Engineer: A tyrosine sits among the hydrophobic side chains of a helix in our target, the bacterial ATP-dependent Clp protease proteolytic subunit. The target sequence is: MKTWFSIKAMADVVYVRIYDEIGGYGVKASTLTDEINACGNVSEIHLRIHSPGGDIFEGLAIYNALKNHPAKKIVHIEGMAASMA

Our starting minibinder, 64 residues long, is: EEYDDEIALLIFLFNDIVYYLRKNKGIDIGDPNFKKSVEEVVKEMSSVYPDAAERFLKFLEKIE

Analyst: All the structures and binding effects we discuss are computed, not measured.

Engineer: After Ile11Lys, does the binder attach better than before?

Analyst: No, it is predicted to attach about as before. Ile11, on the binder's first helix, rests against the target's Ile77 and Met84, while lysine only grazes Ile77. That hydrophobic contact seems dispensable. The starting design remains the current lead.

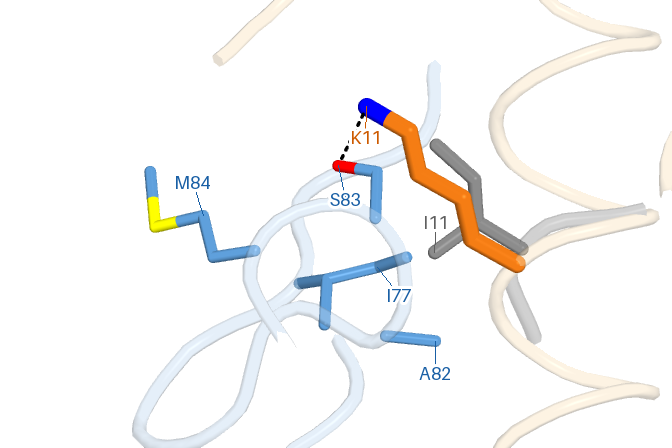
Ile11Lys, with the old side chain gray, the new one orange, and target residues including Ile77 and Met84 blue. Here and below, any dashes link polar atoms that lie close in one sampled model; the text counts only contacts that most of the models share.

Engineer: Is Phe12Lys a neutral change for binding?

Analyst: No, it's predicted to be highly detrimental. Phe12, also on the first helix, nestles among the target's Ile22, Ile49, Gly59 and Ile62. The mutant has no reliable modelled placement, probably because burying a charge in that greasy pocket is costly.

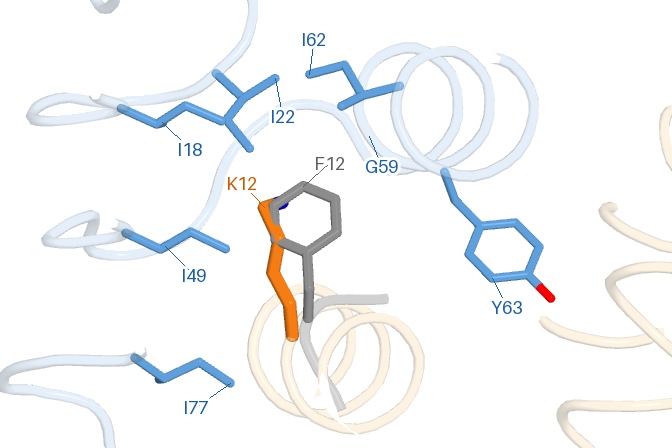
Phe12Lys among target Ile22, Ile49, Gly59 and Ile62.

Engineer: Tell me whether Tyr20Phe affects binding.

Analyst: It doesn't appear to in the predictions. Either ring reaches from the first helix to the target's Ile56, suggesting that the hydroxyl adds little. Tyrosine stays.

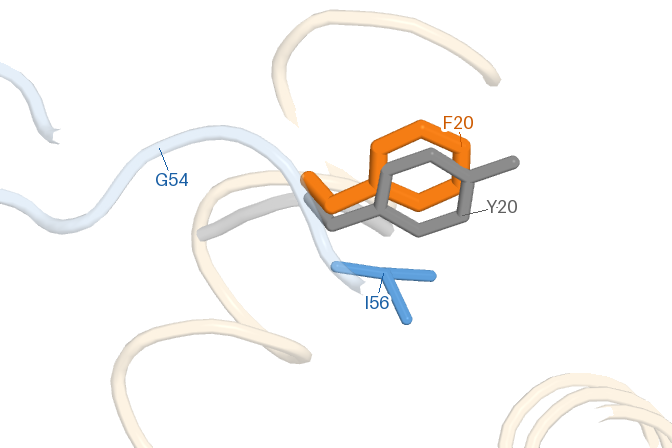
Tyr20Phe beside target Gly54 and Ile56.

Engineer: Is Arg55Asp something I'd regret ordering?

Analyst: No, it improves predicted binding. Arginine on the binder's third helix puts a positive charge beside the target's Lys67. Aspartate forms a salt bridge with that lysine and a hydrogen bond to target Tyr63. Turning repulsion into attraction likely explains the gain, even though binder Leu9 loses touch with Lys67. This mutant becomes the current lead.

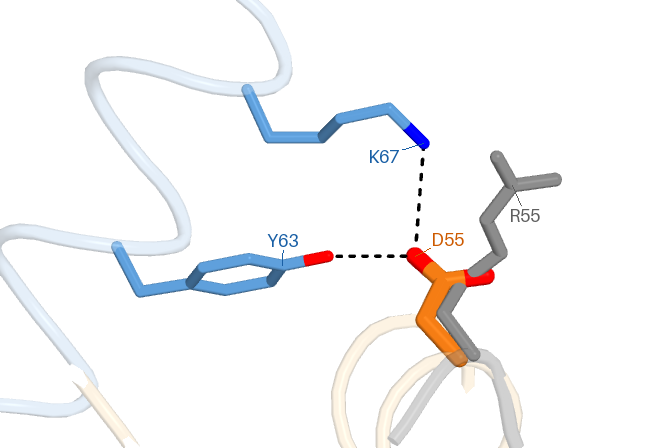
Arg55Asp beside target Tyr63 and Lys67.

Engineer: What's the verdict on Glu44Leu?

Analyst: Neutral, with computed binding unchanged. From the binder's second helix, both side chains merely brush the target's Phe57, so the added hydrophobicity apparently goes unused. Glutamate stays.

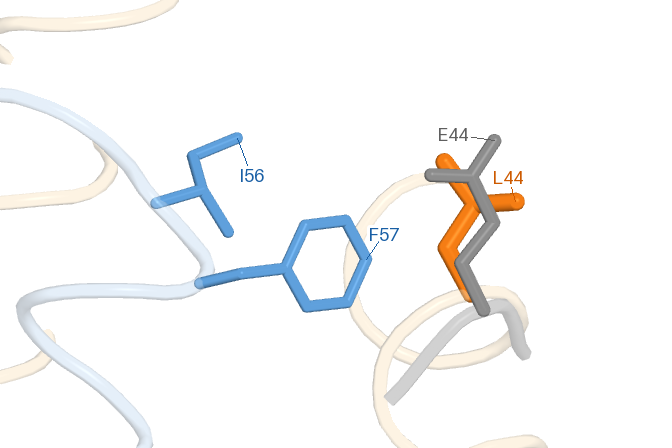
Glu44Leu near target Ile56 and Phe57.

Engineer: True or false: compared with the current lead, Leu10Ile plus Tyr19Arg changes binding very little.

Analyst: False; predicted binding deteriorates sharply. Both sit on the first helix. Leu10 leans on the target's Tyr63, which isoleucine hardly reaches. Tyr19 hydrogen-bonds to target Glu21 and lies along the loop of Pro52, Gly53 and Gly54, whereas arginine keeps only Pro52 and Gly53. New hydrogen bonds to the target's backbone at Lys73 and Val75 evidently don't compensate. This pair alone can't tell us which mutation is responsible.

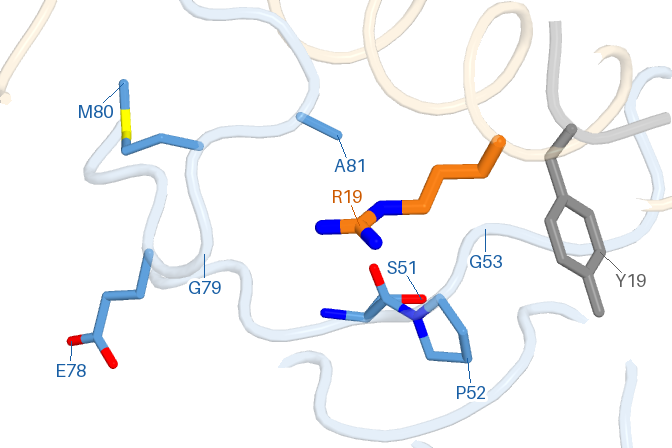
Tyr19Arg near target Ser51, Pro52 and Gly53.

Engineer: With Tyr20Trp and Tyr49Met together, does the binder attach better?

Analyst: Yes, it is predicted to. Tryptophan keeps the contact with target Ile56 and extends to the target's Asp55. Methionine, in the loop after the binder's second helix, meets target Leu60, Ala61 and Asn64 just as tyrosine does. Binder Glu44 also settles against target Phe57. The larger ring may help, but neither mutation can be credited separately. Both join the current lead.

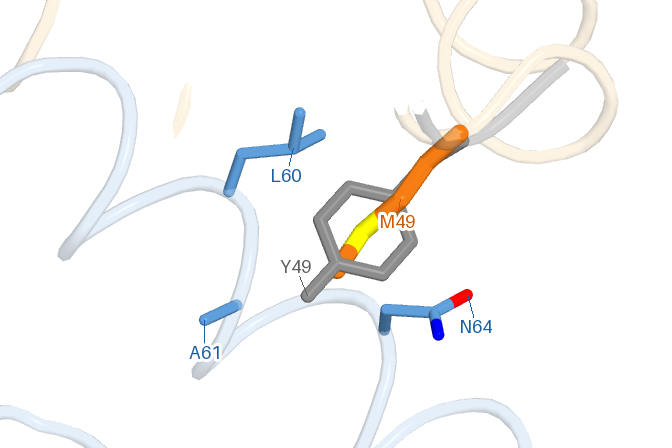
Tyr49Met beside target Leu60, Ala61 and Asn64.

Engineer: Is Phe12Trp with Met49Trp neutral as far as binding goes?

Analyst: No, it's computed to be very detrimental. Trp12 keeps the pocket contacts and adds target Tyr63, while Trp49 has the same partners as methionine. However, binder Leu13 loses target Tyr63, and binder Trp20 loses target Asp55. Extra bulk may unseat the first helix, though either mutation could be the cause.

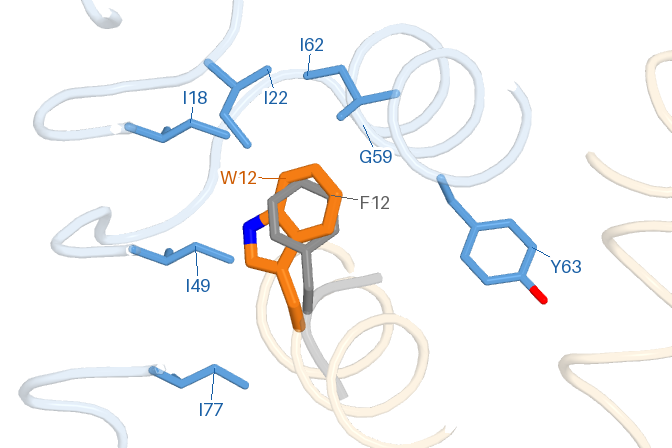
Phe12Trp among target Ile22, Ile49, Ile62 and Tyr63.

Engineer: Does Glu2Val affect how the binder binds?

Analyst: It doesn't appear to, as modelled. In the binder's opening loop, glutamate lies against target His76, while valine just skims Val75. This edge contact seems to matter little, and the current lead stands.

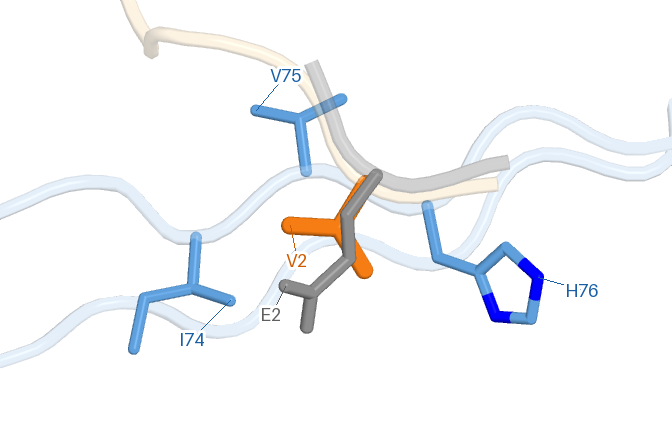
Glu2Val near target Val75 and His76.

Engineer: Would I regret ordering Tyr19Arg alone?

Analyst: Probably; predicted binding gets much worse. Arginine finds a hydrogen bond to the backbone of target Ser51 but gives up Glu21 and Gly54. A flat ring probably suits the target's glycine-rich loop better than a flexible chain does. Despite its charge, arginine forms no salt bridge with Glu21.

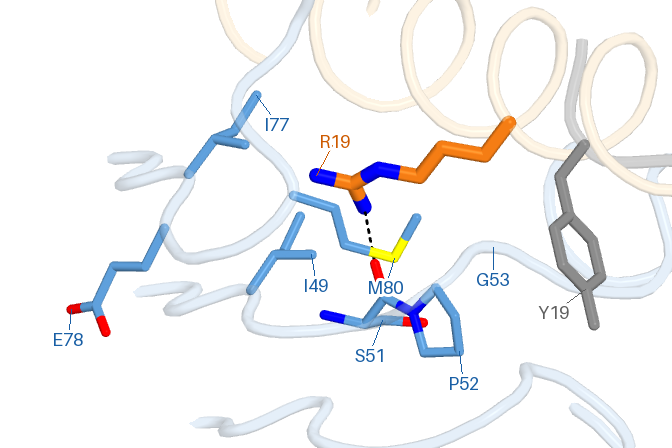
Tyr19Arg beside target Ser51, Pro52 and Gly53.

Engineer: And the verdict on Tyr19Gly?

Analyst: Unfavourable, with far weaker predicted binding. The hydrogen bond to target Glu21 disappears, and only faint contact with Pro52 and Gly53 remains. Glycine may also loosen the helix, but what it shares with arginine is the loss of tyrosine's ring and hydroxyl.

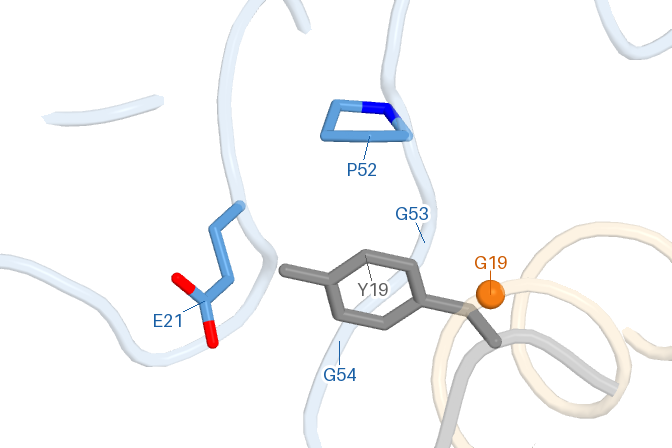
Tyr19Gly near target Glu21, Pro52, Gly53 and Gly54.

Engineer: True or false: Glu1Ser changes binding very little.

Analyst: False; computed binding improves. At the binder's N-terminus, both residues make only glancing contact with target Val75, His76 and Ile77, so the contacts don't explain the gain. Serine is carried into the current lead.

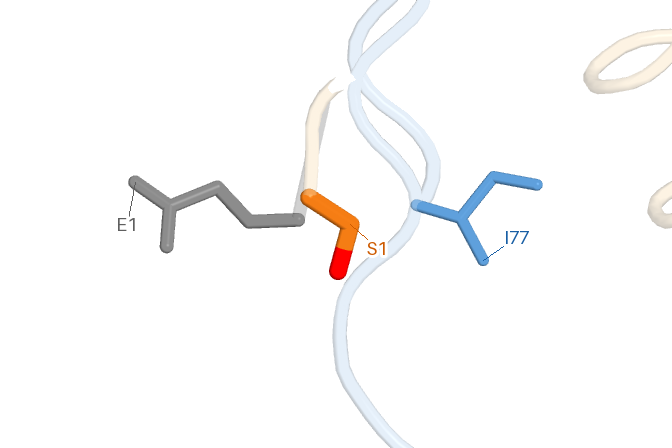
Glu1Ser near target Ile77.

Engineer: Does the binder attach better after Met49Arg?

Analyst: No, it is expected to attach less well. Arginine retains target Leu60 and Asn64 but loses Ala61, and the binder's second helix loses contacts with target Ile56 and Phe57. This largely nonpolar patch seems to prefer an uncharged partner such as methionine or tyrosine.

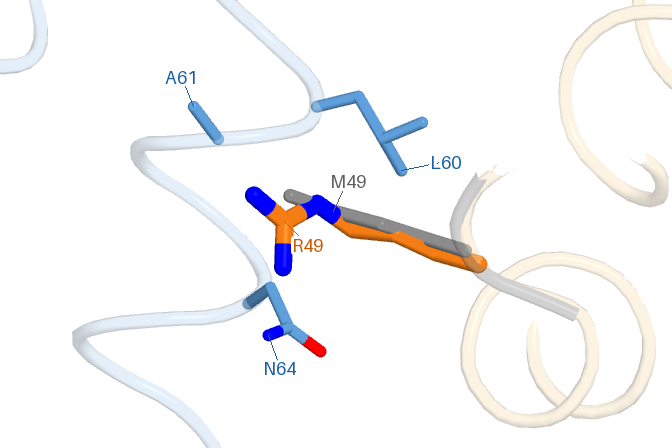
Met49Arg beside target Leu60, Ala61 and Asn64.

Engineer: Is Glu6Gln a neutral change?

Analyst: Yes, it's predicted to be neutral. This first-helix position trades a salt bridge with target Lys67 for a hydrogen bond to Tyr63, and the two may roughly balance. The current lead keeps glutamate.

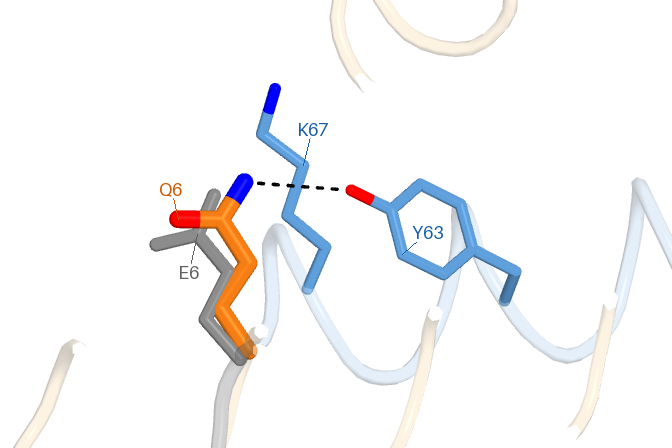
Glu6Gln beside target Tyr63 and Lys67.

Engineer: Tell me whether Trp20Ile affects binding.

Analyst: It seems to: modelled binding weakens greatly. Isoleucine still touches the target's Asp55 and Ile56 and adds Gly54, so the contacts alone don't account for it. Since tyrosine, phenylalanine and tryptophan are all accommodated, a broad aromatic face may be what matters. Isoleucine's branching near the backbone could also suit this helix poorly.

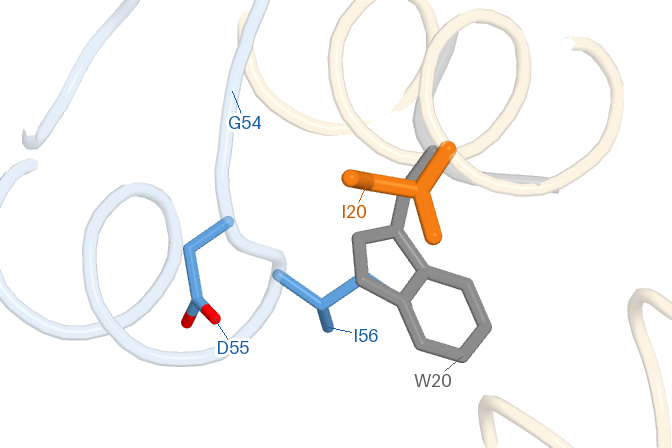
Trp20Ile beside target Gly54, Asp55 and Ile56.

Engineer: Would I regret ordering Phe59Arg?

Analyst: Probably; predicted binding gets worse. Phe59, on the binder's third helix, has no lasting contact with the target. Arginine reaches target Lys67, and binder Glu6 loses its salt bridge to that lysine. Like charges may be repelling, or the ring may be needed to support the binder's own fold.

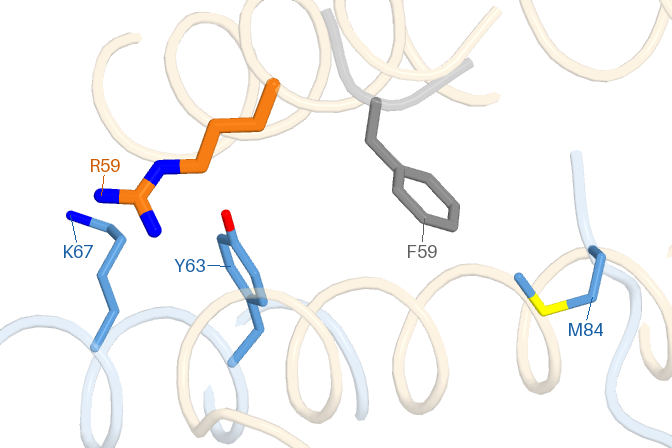
Phe59Arg with target Tyr63, Lys67 and Met84.

Engineer: What's the verdict on Tyr19Arg now that the current lead carries Ser1?

Analyst: Unfavourable, with much weaker computed binding. Arginine again bonds to the backbone of target Ser51 while abandoning Glu21 and Gly54, apparently a poor exchange in this background too.

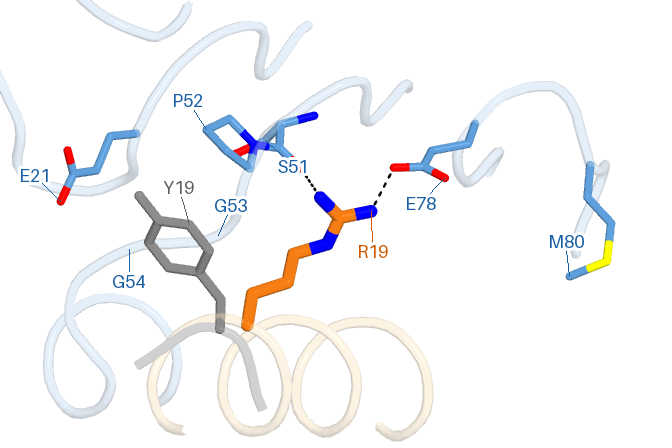
Tyr19Arg with target Glu21, Ser51, Pro52 and Gly53.

Engineer: True or false: Phe12Arg makes little difference to binding.

Analyst: False; predicted binding deteriorates severely. In the current lead, Phe12 is surrounded by target Ile18, Ile22, Ile49, Gly59 and Ile62. With arginine, as with lysine, no dependable bound arrangement emerges, which suggests that the pocket rejects a positive charge.

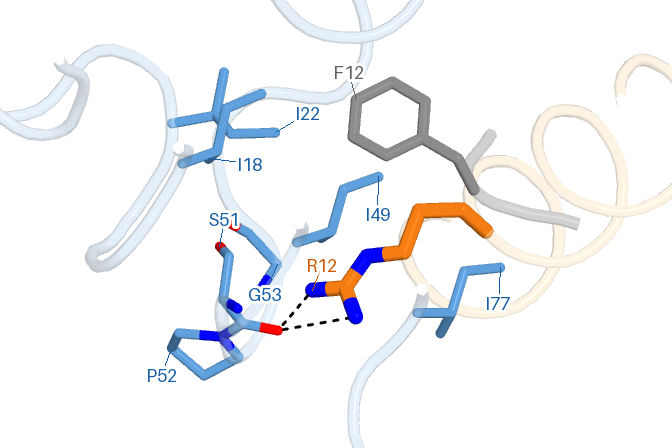
Phe12Arg with target Ile18, Ile22 and Ile49.

Engineer: Which design comes out best overall?

Analyst: The one carrying Glu1Ser, Tyr20Trp, Tyr49Met and Arg55Asp. It is predicted to bind far better than the start, with a confidently modelled interface. Its sequence is: SEYDDEIALLIFLFNDIVYWLRKNKGIDIGDPNFKKSVEEVVKEMSSVMPDAAEDFLKFLEKIE

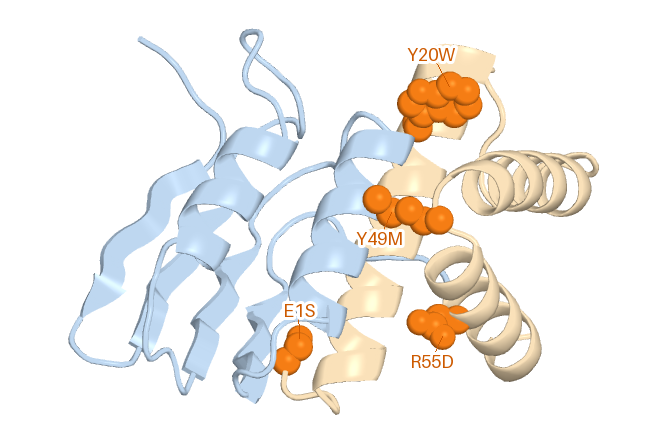
The final complex, with the target pale blue, the binder pale orange, and side chains that differ from the start as orange spheres.

Engineer: So what does this target want from a binder?

Analyst: The predictions favour a helix presenting three aromatic residues. Binder Phe12 fills the isoleucine-lined pocket, Tyr19 covers the glycine-rich loop while bonding to target Glu21, and a ring at position 20, tryptophan in the best design, rests on target Ile56. Around these, they favour aspartate at binder position 55, facing target Tyr63 and Lys67, and an uncharged residue such as methionine at 49. Serine at position 1 helps for unclear reasons, while positions 2, 6, 11 and 44 tolerate the mutations tried.

They disfavour positive charge in the pocket, at binder position 49 or near target Lys67, as well as losing the ring at binder position 19 or 20, or enlarging both 12 and 49 to tryptophan.